Interviewer: The target is a thioesterase family protein with this sequence: MTEFPFATAVDVRYQDHDTLGHVNNAVYVTYMEEARVAYLSEYAGLAMDDISMVVAHLDVDFRRTVEYADEVEVAVGVTDVGGSSFTMAYEVRDGETVAVEGESVQVTLDPETGESQPVPDEWRDSFEPVEG

The starting design is a 68-residue minibinder: SSRVDRLIAALEKYGFVDLASQGRPEVYRLSEGLYTLIFVPKRPDPRRQRYATALLNRADADEVRRRQ

Backbone model:
Amino acid sequence: MTEFPFATAVDVRYQDHDTLGHVNNAVYVTYMEEARVAYLSEYAGLAMDDISMVVAHLDVDFRRTVEYADEVEVAVGVTDVGGSSFTMAYEVRDGETVAVEGESVQVTLDPETGESQPVPDEWRDSFEPVEG
Amino acid sequence: SSRVDRLIAALEKYGFVDLASQGRPEVYRLSEGLYTLIFVPKRPDPRRQRYATALLNRADADEVRRRQ
Repeated sequence: MTEFPFATAVDVRYQDHDTLGHVNNAVYVTYMEEARVAYLSEYAGLAMDDISMVVAHLDVDFRRTVEYADEVEVAVGVTDVGGSSFTMAYEVRDGETVAVEGESVQVTLDPETGESQPVPDEWRDSFEPVEG
Repeated sequence: SSRVDRLIAALEKYGFVDLASQGRPEVYRLSEGLYTLIFVPKRPDPRRQRYATALLNRADADEVRRRQ
């Protein structure tokens, strides 16, 4: 059973909605991005200006749309740490309802070459993987 | 090559293209000075919603927008 160690509120803007009042699918990706940044900077305490990584894989399961909201809560946590990558899970919550679930794989990069590199020890030591 | 070029090249290795190649805005603002560049699979599967992303500072985001 997965328990999330961190959650943050993310603003839903007027322009995030389509003409039917639904939040556009790609915009949910930005909510997860905000939560990931918050996890890394606030929860894990990492310096974001030194972070070199890409999200090489993000799977999104849209269970229901968010309509006419001012904010959502995004729960996020690390579920696995590999050699040059780490996996995170997400829940985008509209009140008590889980609207969207996500899973991402981040690949750490060497800033000089752009090639993948091992997850830095500082990062690895800062993560507290949740058990799935 | 620029930092933007290196990020795009890195994600192309994983089979992704930026949204601009698909006629959509590709840079999204997350917060003050922080942006994300969103990518989609070169060969999309309508049953699987897959993305890739890279974080950008303001200068990189401005560079991407100028290319469009």

Where does it sit?

Designer: The binder's third strand pairs with the target strand running from V55 to V60. Its sheet covers the target helix bearing V29, T30, E33 and V37, while its first helix reaches target V54 and E115. All structures and outcomes here are computed predictions, with no binding measurements behind them.

Interviewer: Each candidate changes the baseline, meaning the best binder so far. What does P44Q do?

Designer: It scores far below the starting design. Binder P44 lies in a loop with no lasting target contact, yet with glutamine the binder cannot be placed reliably. The contacts don't explain this, though proline's rigidity may help shape the loop leading into the third strand.

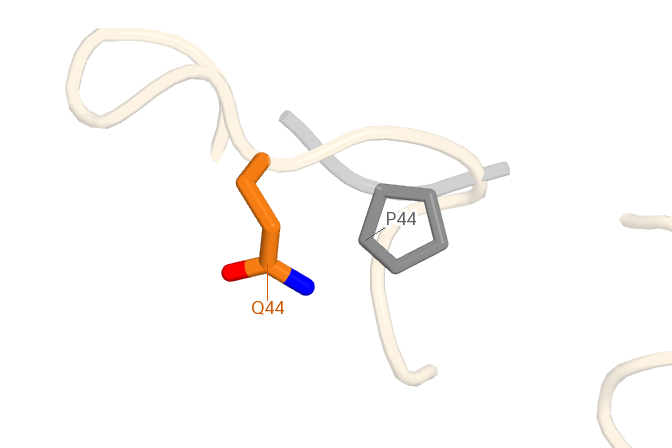
P44Q is overlaid on the earlier pose, old side chain gray and new orange, with no target residue (blue in close-ups) near enough to draw. Dashes in these pictures mark polar contacts in a single prediction; the description keeps to bonds found in a majority of the models.

Interviewer: What about R50Q?

Designer: That is computed to be unfavorable. Binder R50, on the third strand, rests against target H57 and hydrogen-bonds to it, whereas the glutamine version has an uncertain placement. Arginine's reach and charge may suit a target strand that also carries the acidic D59.

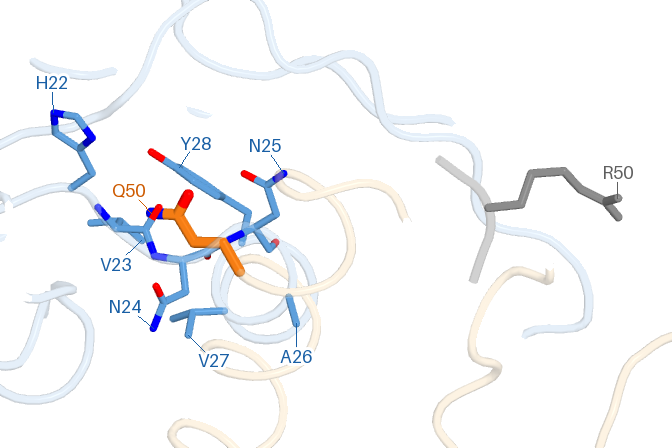
R50Q is overlaid on the earlier pose, with target residues H22 through Y28.

Interviewer: And Q49A, next door?

Designer: It scores far above the start and becomes the baseline. Binder Q49 lies against target V60 and F62; alanine gives up that packing but keeps the backbone hydrogen bond to V60. Binder R47 gains a backbone bond to target F62, and binder A10 meets target V54 and L109. Meanwhile, binder Y14 leaves target A56, binder R48 loses its salt bridge to target D59, and binder R50 its hydrogen bond to target H57. A smaller side chain plausibly lets the strands pair further along, outweighing those losses.

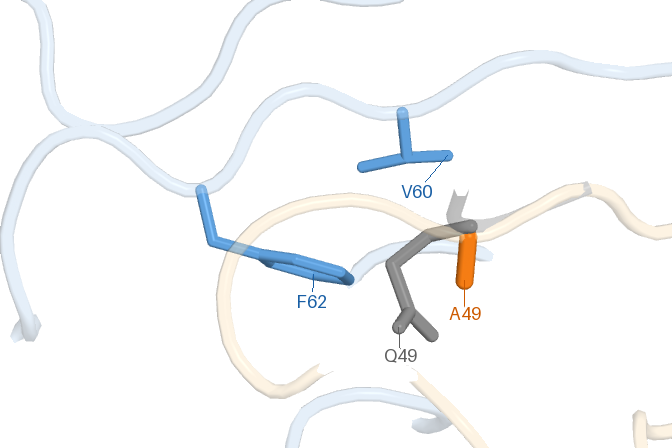
Q49A is shown with target V60 and F62.

Interviewer: How does Y28Q+A52H fare?

Designer: The pair is computed to be favorable and is carried forward. On the binder's first strand, Q28 touches target T30 as tyrosine does. On the third, A52 only grazes target V55 and A56, while histidine hydrogen-bonds to the A56 backbone. The backbone of binder G15 also gains a bond to target H57. These polar links may explain the gain, but neither change is tested alone.

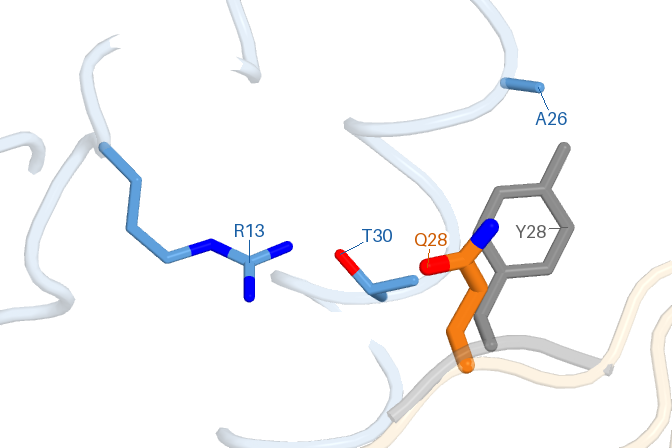
Y28Q is shown with target R13, A26 and T30.

Interviewer: What happens with G15N+L30P+R47W+Y51M?

Designer: It scores far below the baseline, and its docking is unreliable. In the baseline, binder L30 covers target T30, E33 and E34, and binder Y51 nestles against target V29, V60 and F62. Binder G15 and R47 bond through their backbones to target H57 and F62. Proline could disrupt the first strand, and methionine removes an aromatic ring from a hydrophobic patch, but the effects cannot be separated.

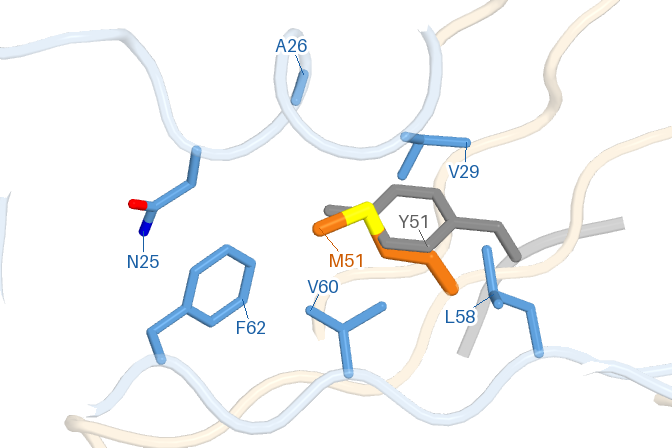
Y51M is shown with target residues including V29, L58, V60 and F62.

Interviewer: And A10L+L55F?

Designer: This is computed to be strongly unfavorable. Binder A10, in the first helix, fits against target V54 and L109, and binder L55, on the third strand, meets target V37. With both enlarged, no dependable arrangement emerges. Both remain hydrophobic, so crowding at one site or both is a reasonable guess.

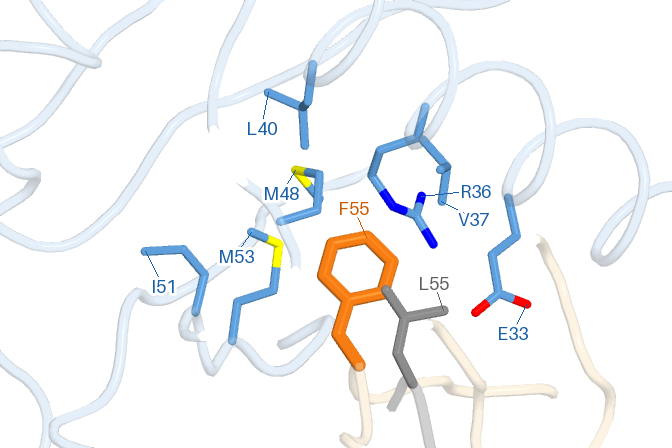
L55F is shown with target residues including E33, R36, V37 and M48.

Interviewer: What does R47K do?

Designer: It scores level with the baseline and is not kept. Either residue in this binder loop makes the backbone hydrogen bond to target F62, a link that needs no particular side chain.

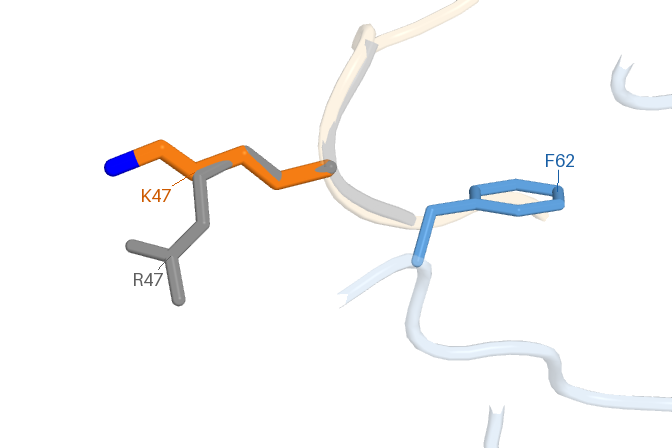
R47K is shown beside target F62.

Interviewer: How about Y14A+L34K+R50Q+Y51V?

Designer: That candidate scores far below the baseline, with no trustworthy placement. In the baseline, binder Y14 lies against target V107, L109 and S116 and hydrogen-bonds to S116. Binder L34 touches target V37, binder R50 forms a salt bridge with target D59, and binder Y51 covers the patch around target V60. Shrinking both tyrosines, removing a paired charge and putting lysine against valine could each contribute.

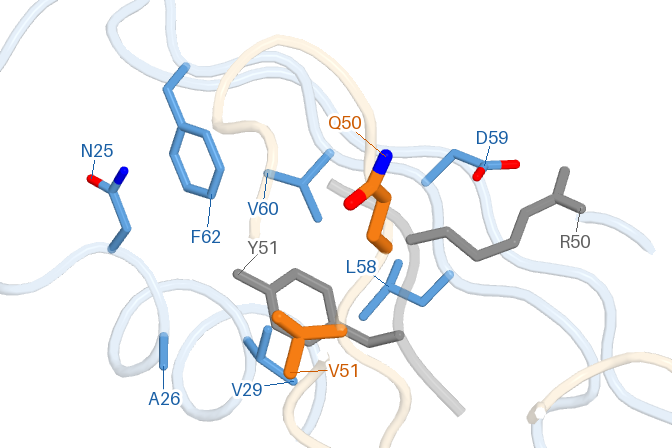
Y51V+R50Q is overlaid on the earlier pose, with target residues including V29, D59, V60 and F62.

Interviewer: And E26D+L30M+A49R+L55A?

Designer: It is computed to be strongly unfavorable, leaving the binder's position unresolved. In the baseline, binder E26, on the first strand, only brushes target A26, while binder L30 and L55 rest on the target helix and binder A49 pairs with target V60. Arginine restores bulk where trimming is favorable, which makes it a suspect, but altered packing against the helix could matter too.

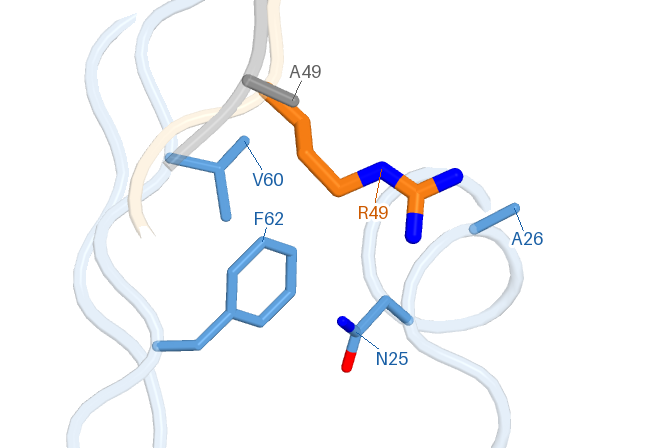
A49R is shown with target N25, A26, V60 and F62.

Interviewer: What comes of T53E?

Designer: It scores far below the baseline. Binder T53, on the third strand, pairs its backbone with target V55 and both touches and hydrogen-bonds to target E33. Glutamate would put a longer, negative side chain beside that acid. Repulsion or crowding probably explains why no convincing complex is predicted.

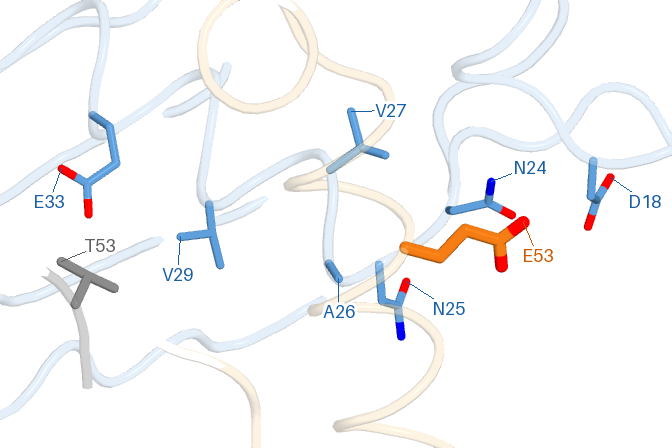
T53E is overlaid on the earlier pose, with target residues including N25, V29 and E33.

Interviewer: What about F16K+G23Y+R47N+D60E?

Designer: This scores above the baseline and replaces it. Binder positions 16 in a loop, 23 in the first strand and 60 in the second helix have no persistent target contact before or after. Binder N47 keeps the backbone bond to target F62. Binder R29 comes near target R13, but like charges are hardly expected to help, so the contacts leave this gain unexplained.

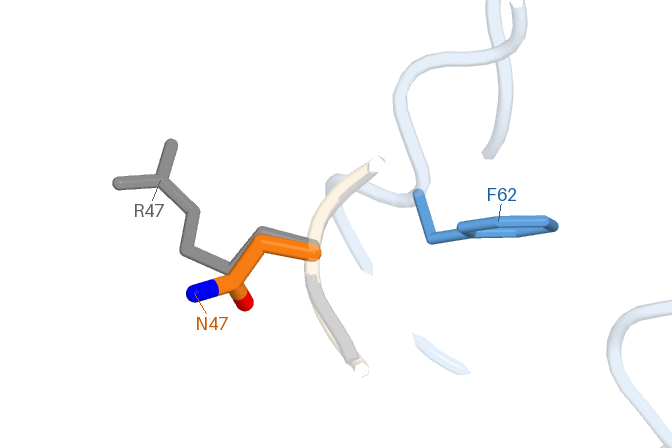
R47N is shown beside target F62.

Interviewer: How does L11Y do?

Designer: It is computed to be strongly unfavorable. Binder L11, in the first helix, sits against target V54, and with tyrosine the docking becomes uncertain. The space probably suits a compact aliphatic group better than a long ring with a polar tip.

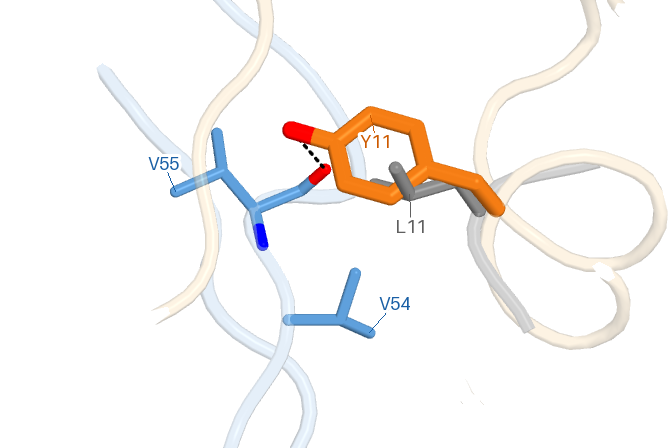
L11Y is shown with target V54 and V55.

Interviewer: And N47R+A49G?

Designer: It scores about even with the baseline, which stays. Both backbone bonds, to target F62 and V60, survive. Binder L55 gains packing against target V37 and binder R29 moves away from target R13, while binder L30 loses target T30 and binder R48 loses a salt bridge to target D61. The tolerance of glycine fits the idea that binder position 49 mainly needs to be small.

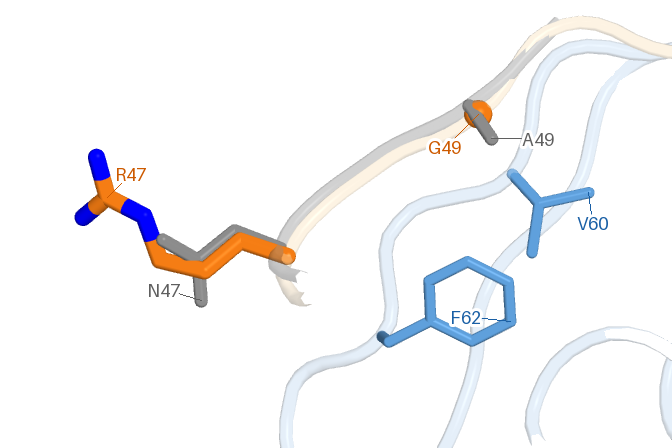
N47R+A49G is shown with target V60 and F62.

Interviewer: What does N47Q do?

Designer: It is computed to be neutral, so asparagine remains. The backbone bond to target F62 holds again. Binder R29 parts from target R13 with no evident benefit, suggesting that their proximity costs little.

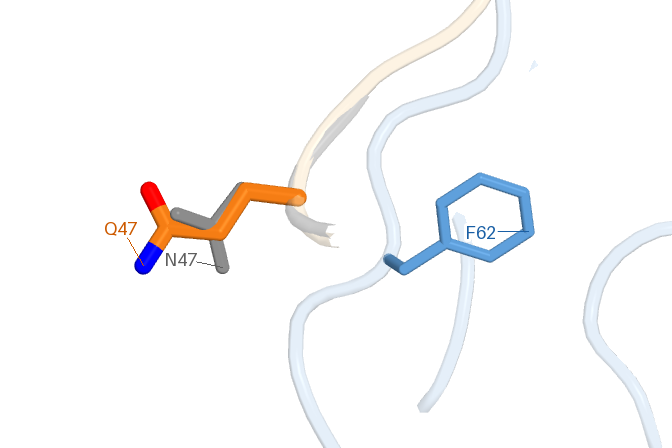
N47Q is shown beside target F62.

Interviewer: How about L34I?

Designer: It scores much the same as the baseline and is not adopted. On the binder's second strand, leucine rests against target V37, which isoleucine scarcely reaches. Binder T36 trades packing for a hydrogen bond with target E33, and binder R50 gains one with target H57. These small shifts may cancel.

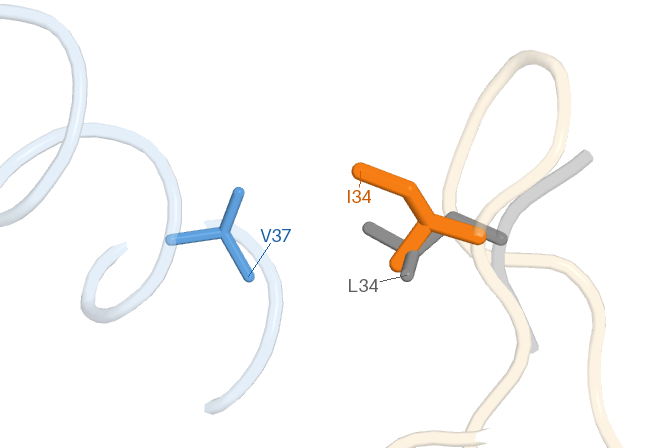
L34I is shown beside target V37.

Interviewer: And R6Y?

Designer: There is essentially no computed difference, and the baseline stands. Binder R6, in the first helix, skims the target loop at P111, E112 and T113, and tyrosine makes no consistent contact. Binder T36 loses its packing against target E33, and binder R29 leaves target R13. Binder position 6 appears peripheral.

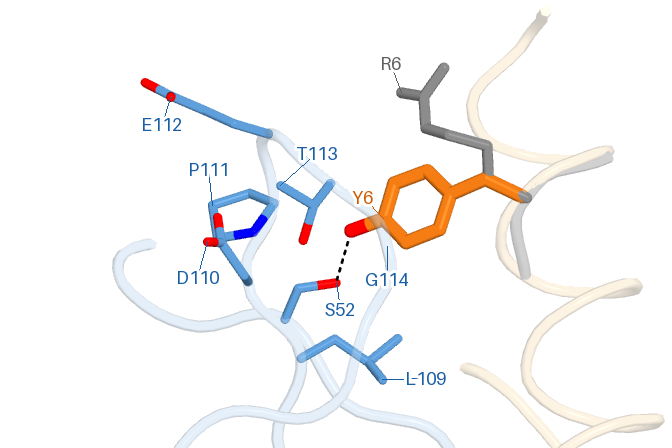
R6Y is shown with target S52 and L109 through G114.

Interviewer: What happens with Y14Q+R50Q+Y51M+L55S?

Designer: It scores far below the baseline. Binder Q14 keeps target V107 but loses tyrosine's contacts with target L109, E115 and S116. Binder Q50 makes a hydrogen bond to target D59 in place of the salt bridge. Binder M51 touches target V29 and L58 but no longer V60 or F62. Binder S55 hydrogen-bonds to target E33, which leucine only grazes, while binder T53 loses its own bond to that acid. Binder A49 gains target F62, but binder A10 and L34 lose target V54 and V37, respectively. Reduced aromatic packing is a plausible cause, though no change is isolated.

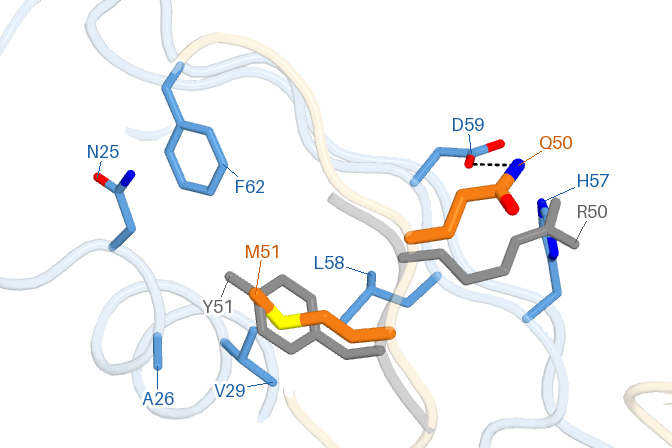
Y51M+R50Q is shown with target residues including V29, H57, L58, D59 and F62.

Interviewer: Which design comes out best overall?

Designer: The one carrying F16K+G23Y+Y28Q+R47N+Q49A+A52H+D60E. It scores far above the start, and its interface is predicted with confidence.

Its sequence is: SSRVDRLIAALEKYGKVDLASQYRPEVQRLSEGLYTLIFVPKRPDPNRARYHTALLNRAEADEVRRRQ

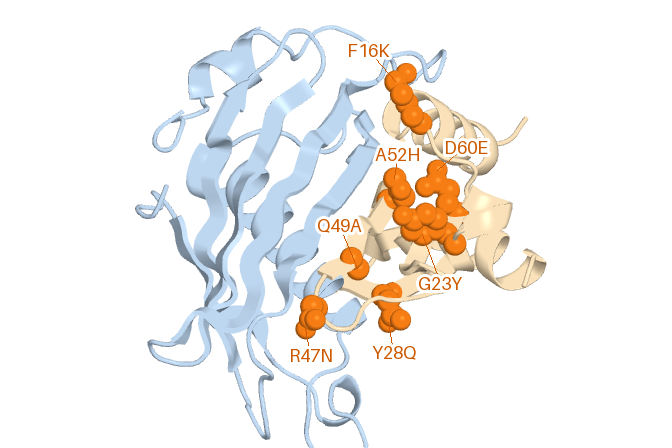
The whole final complex is shown with the target pale blue, the binder pale orange and side chains that differ from the start as orange spheres.

Interviewer: So what does this target want from a binder?

Designer: The predictions favor extended strand pairing, with binder positions 47, 49, 51 and 53 bonding to the backbones of target F62, V60, L58 and V55. On the binder, position 47 accepts several polar side chains, while 49 does best small. Position 53 favors threonine over glutamate beside target E33.

Around that strand, the favored design has binder Y51 against target V29, V60 and F62, and binder Y14 against target V107, L109 and S116, although these tyrosines are only replaced alongside other changes. Binder R48 and R50 complement target D61 and D59, and binder H52 bonds to the backbone of target A56. Binder A10 and L11 offer compact hydrophobic groups to target V54, while binder L30 and L34 cover the target helix.

The predictions argue against bulk at binder positions 49 and 11, enlarging 10 and 55 together, an acid at 53, and giving up the arginine at 50. They also favor keeping binder P44, even though it makes no lasting contact with the target.